Q: How can one nanobody cover both exposed aromatic rings on a helix and the acidic strands and loops beside them? The target is a polymerase beta nucleotidyltransferase domain-containing protein from Candidatus Hakubella thermalkaliphila.

Target: MKVFQENITYWRKRAQDKKRRLSLRKQEGCKAAQQCAGILATHYGARKVYLIGSLTGSRSVHERSDIDLVVEGLRPEEYFSALSALWRVLPKGMELDLIPWEDAYPQTKQRAYREGEVLYERPLPHS

Starting nanobody: QVQLQESGGGLVQPGGSLRLSCAASGSTSSLRAFGWYRQAPGKQRELVAAINKRTGPLYADSVKGRFTISRDNAKNTVYLQMNSLKPEDTAVYYCTADDNLLRLLYWGQGTQVTVSS

A: Rings generally suit nonpolar partners, while carboxylates suit positive charges or hydrogen bonds. Every structure and binding outcome here is computed, not measured. Numbering runs sequentially along each chain, without an antibody scheme.

Q: Take the binder mutations F to L at position 34, G to R at 56, L to Y at 58 and L to Y at 105. On the target, F34 grazes F80, G56 hydrogen-bonds to D103, L58 touches Y79, P100 and D103, and L105 covers F80 and W87. Is this a better binder?

A: No, it is predicted to be far worse. Y58 trades leucine's partners for target P76, and R56 nears target K109. Poorer packing and charge repulsion may both contribute.

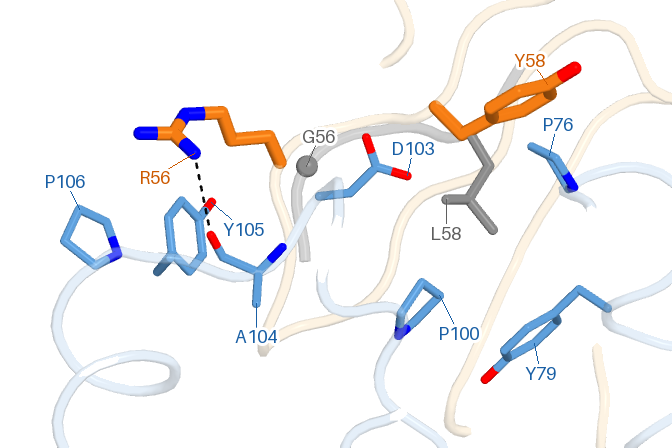
G to R at position 56 and L to Y at 58 near target Y79 and D103, with old side chains gray, new ones orange and target residues blue. These views use one predicted model apiece and draw its polar contacts as dashes; only those that persist from model to model count as bonds in the text.

Q: Consider G to Y at position 56, D to V at 98, R to Y at 103 and L to N at 105. In CDR3, D98 touches target L83 and W87, while R103 hydrogen-bonds to the target backbone at W87, L90, P91 and M94. Could this boost binding?

A: No, predicted binding falls sharply. The nanobody shifts, its R32 loses salt bridges to target D66 and D97, and N105 only skims the helix. Losing leucine's nonpolar cover may be one cause.

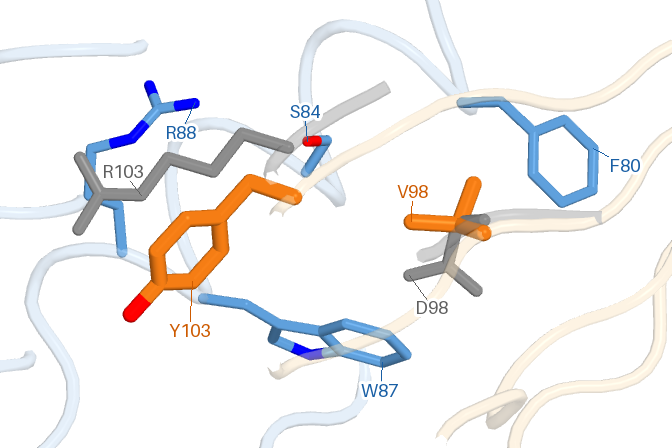
R to Y at position 103 and D to V at 98 near target W87, with the old binder overlaid on the new pose.

Q: Rate D to F at position 98 with N to K at 100. Binder N100 rests against target E95 and hydrogen-bonds to the L96 backbone.

A: Harmful, the prediction says. F98 meets target L83, S84 and W87, and K100 pairs with target E95. However, CDR2 loses backbone bonds to target D103 and Y105, perhaps offsetting those gains.

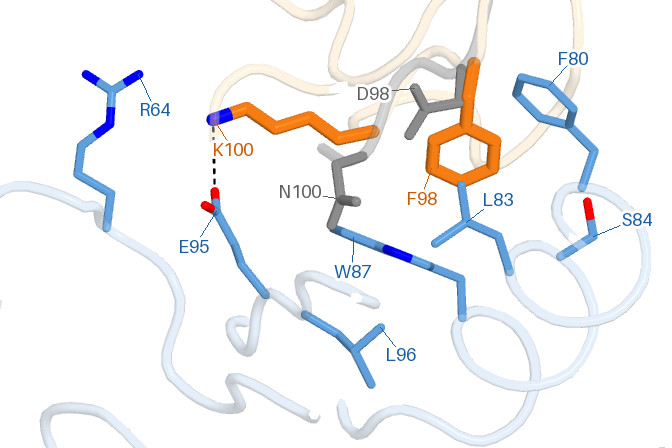
D to F at position 98 and N to K at 100 near target W87 and E95.

Q: Would F to Y at position 34, R to Q at 54, G to A at 56 and L to M at 104 tighten or loosen the grip? R54 forms salt bridges with target D68 and D97, and L104 brushes target W87.

A: Neither, as modelled. Q54 touches only target I99. It gives up the salt bridges but also removes a positive charge near target R111, so the effects may cancel.

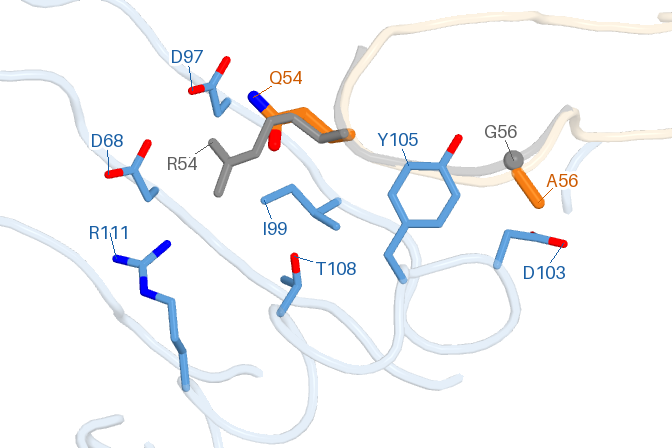
R to Q at position 54 and G to A at 56 near target D68, D97 and D103.

Q: Is binding preserved with F to M at position 34 and N to K at 100, whose original side chains lie by target F80 and E95?

A: No, it is predicted to drop. M34 has no stable contact, and K100 swaps the bond to target L96 for a salt bridge with E95. That charge pair apparently does not guarantee a gain.

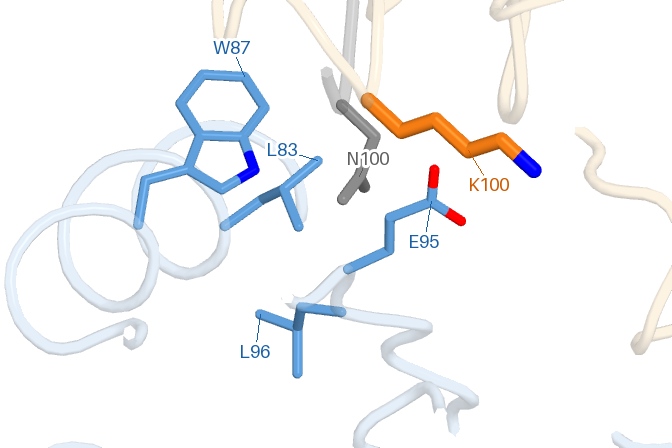
N to K at position 100 near target E95 and L96.

Q: G to Y at position 56 and R to I at 103 both replace residues bonded to the target backbone. Would I regret ordering them?

A: Probably; computed binding gets worse. The pose moves, putting Y56 on target I99 and I103 on target S84 and R88. Here, the new packing may not repay the lost hydrogen bonds.

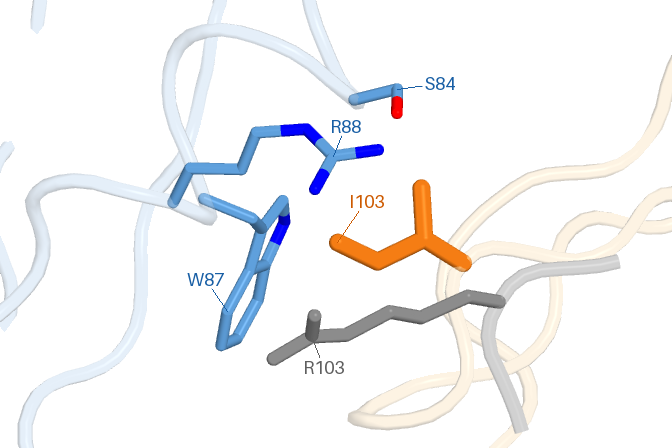
R to I at position 103 near target S84 and R88, with the old binder overlaid on the new pose.

Q: Take K to D at position 53, R to I at 54, L to D at 58 and L to P at 101. K53 grazes target Y105 and L101 has no steady partner, unlike R54 and L58. Does this improve the binder?

A: No, it is predicted to be much worse, with no reliable placement. Adding acids to CDR2 beside an acidic surface plausibly causes repulsion.

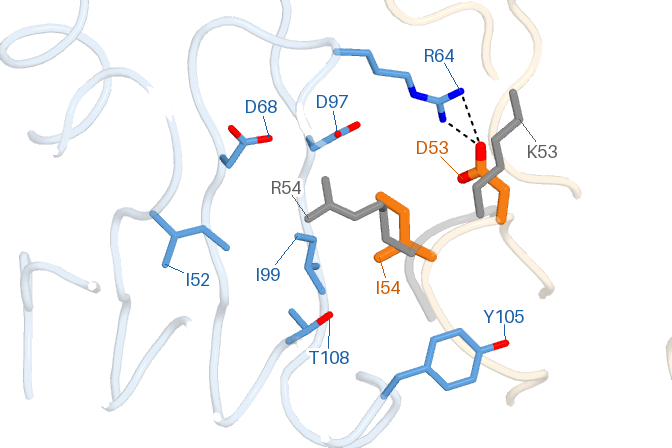
K to D at position 53 and R to I at 54 near target D68, D97 and Y105.

Q: Binder A50 sits on target F80, and D98 on target L83 and W87. Could A to E at position 50 with D to S at 98 strengthen binding?

A: No, weaker binding is expected. E50 lies against target Y79 and F80, and S98 touches only F80. Placing a carboxylate against those rings may be costly.

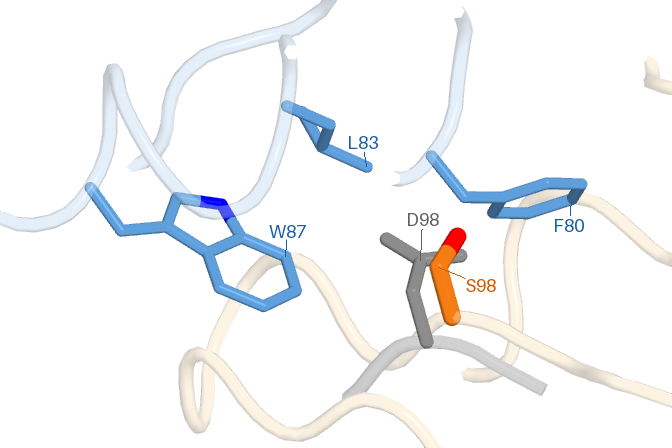
D to S at position 98 near target F80, L83 and W87.

Q: Rate A to Y at position 33, P to Y at 57, D to S at 99 and L to P at 105. A33 and L105 contact target F80, while P57 and D99 skim target D103 and W87, respectively.

A: Very harmful, by prediction. No dependable pose emerges, so crowding by Y33 or backbone strain from P105 is only conjecture.

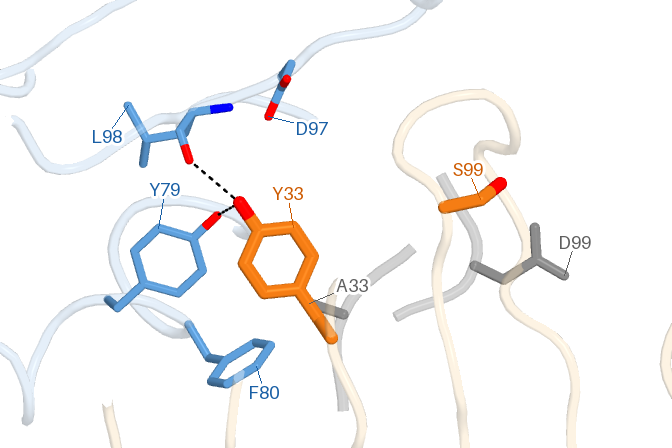
A to Y at position 33 and D to S at 99, shown with target Y79 and F80.

Q: Would F to M at position 34, G to S at 56, D to M at 98 and R to I at 103 tighten or loosen the hold? The old contacts include target F80, D103 and W87.

A: Loosen it greatly, as modelled. M98 and I103 reach the helix, but the pose shifts and S56 lacks glycine's bond to target D103. Helix contact may come at CDR2's expense.

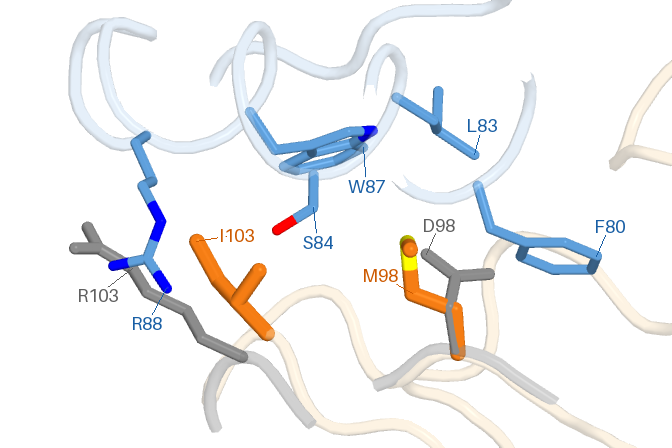
D to M at position 98 and R to I at 103 near target S84, with the old binder overlaid on the new pose.

Q: The working design is still the original, then. Is binding preserved with L to I at position 58, D to F at 98, N to K at 100 and R to I at 103? The old partners include target Y79, L83, E95 and W87.

A: Preserved and improved, in the prediction, so this becomes the working design. On the target, I58 keeps leucine's partners, F98 spans F80, L83, S84 and W87, K100 pairs with E95, and I103 meets S84 and R88. Since F98 and K100 fare worse as a lone pair, I58, I103 or both seem to make the combination work.

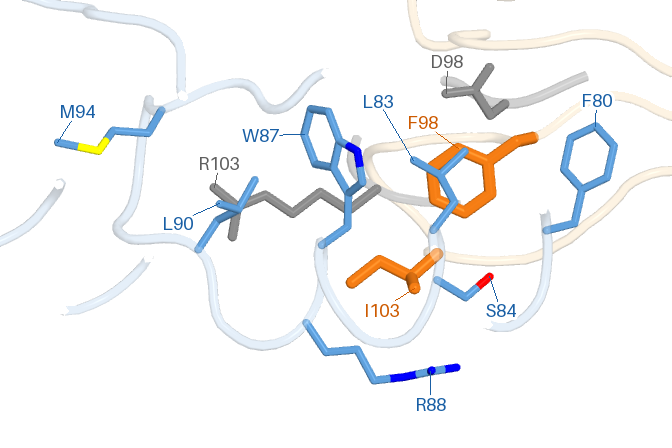
D to F at position 98 and R to I at 103 near target F80, W87 and R88.

Q: From there, would I regret T to L at position 55, Y to T at 59, I to R at 103 and L to K at 105? On the target, T55 touches D97 and I99, Y59 brushes P76 and D103, I103 meets the helix, and L105 covers F80.

A: Probably; predicted binding is far worse, without a trustworthy pose. Two charges replacing nonpolar helix contacts could be responsible.

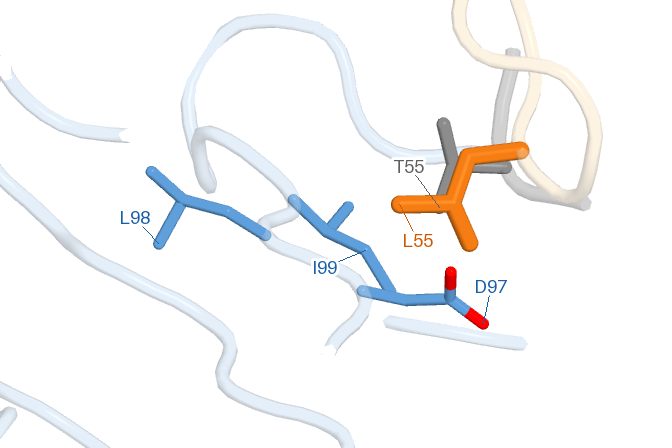
T to L at position 55 near target D97, L98 and I99.

Q: I58 lies against target Y79, P100 and D103, and L105 against target F80. Does I to S at position 58 with L to G at 105 make a better binder?

A: No, a far worse one is predicted, and its placement is uncertain. Both mutations strip away nonpolar bulk, suggesting that at least one of these side chains is an anchor.

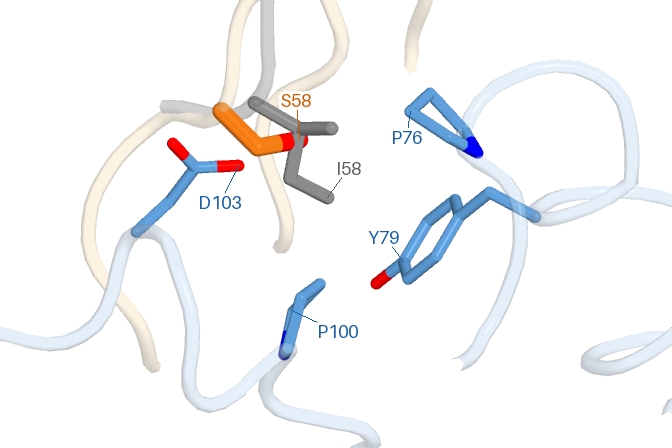
I to S at position 58 near target Y79, P100 and D103.

Q: Could Y to E at position 59, T to S at 96, F to M at 98 and K to A at 100 boost binding? T96 and F98 touch target F80, and K100 engages target W87 and E95.

A: No, a large loss is expected, with no convincing bound arrangement. Removing the ring and salt bridge may matter, but no mutation is isolated.

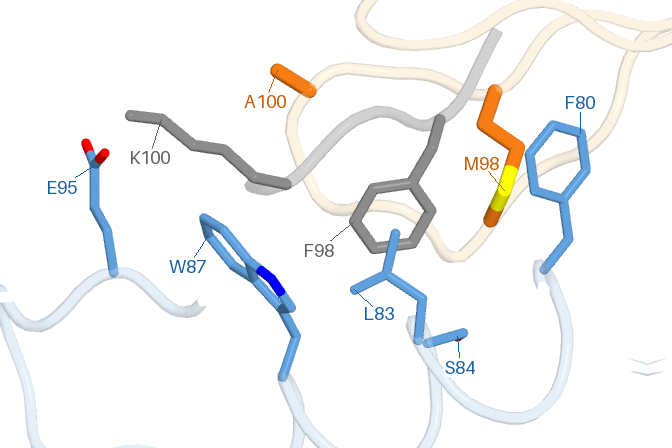
F to M at position 98 and K to A at 100 near target F80, W87 and E95.

Q: Rate R to K at position 54 with T to G at 55. R54 now pairs with target D66 and D97, and T55 touches target D97 and I99.

A: Beneficial, the prediction says, and both carry forward. K54 reaches target D66, D68 and D97, while the backbones of G55 and Y59 bond to target Y105 and D103, respectively. Glycine's flexibility may let CDR2 settle with lysine among the acids, though their contributions cannot be separated.

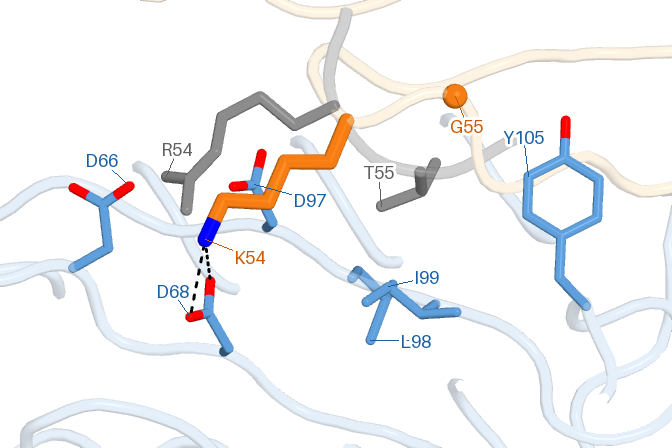
R to K at position 54 and T to G at 55 near target D66, D68, D97 and Y105.

Q: Which variant is best overall?

A: That one, with K54, G55, I58, F98, K100 and I103. It has a confidently modelled interface and is predicted to bind far better than the start: QVQLQESGGGLVQPGGSLRLSCAASGSTSSLRAFGWYRQAPGKQRELVAAINKKGGPIYADSVKGRFTISRDNAKNTVYLQMNSLKPEDTAVYYCTAFDKLLILLYWGQGTQVTVSS

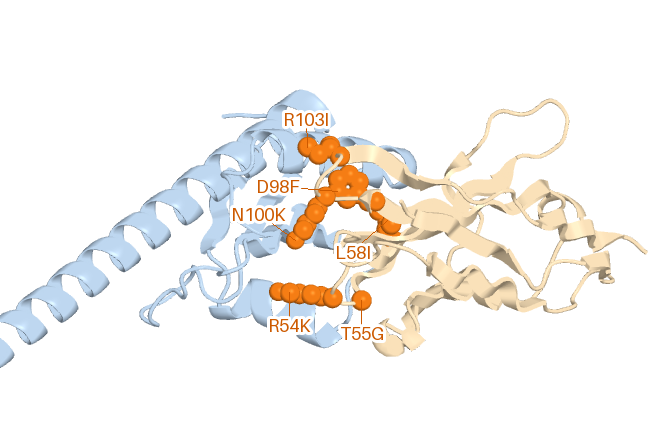
The final complex, with the target pale blue, the binder pale orange and side chains that differ from the start as orange spheres.

Q: What does this target want from a binder?

A: The predictions favor nonpolar cover for its helix: an aromatic residue at binder position 98 and aliphatic ones at 58, 103 and 105, with binder A33, Y37, L47 and A50 around target F80. For the target's acids, they favor positive side chains at binder positions 32, 54, 64 and 100, plus glycines at 55 and 56 in CDR2.

They disfavor variants with acids at binder position 50 or 58, bulk at 56, or replacements for L105. These preferences come from grouped mutations, and the predicted benefit of F98, K100 and I103 appears only in combination.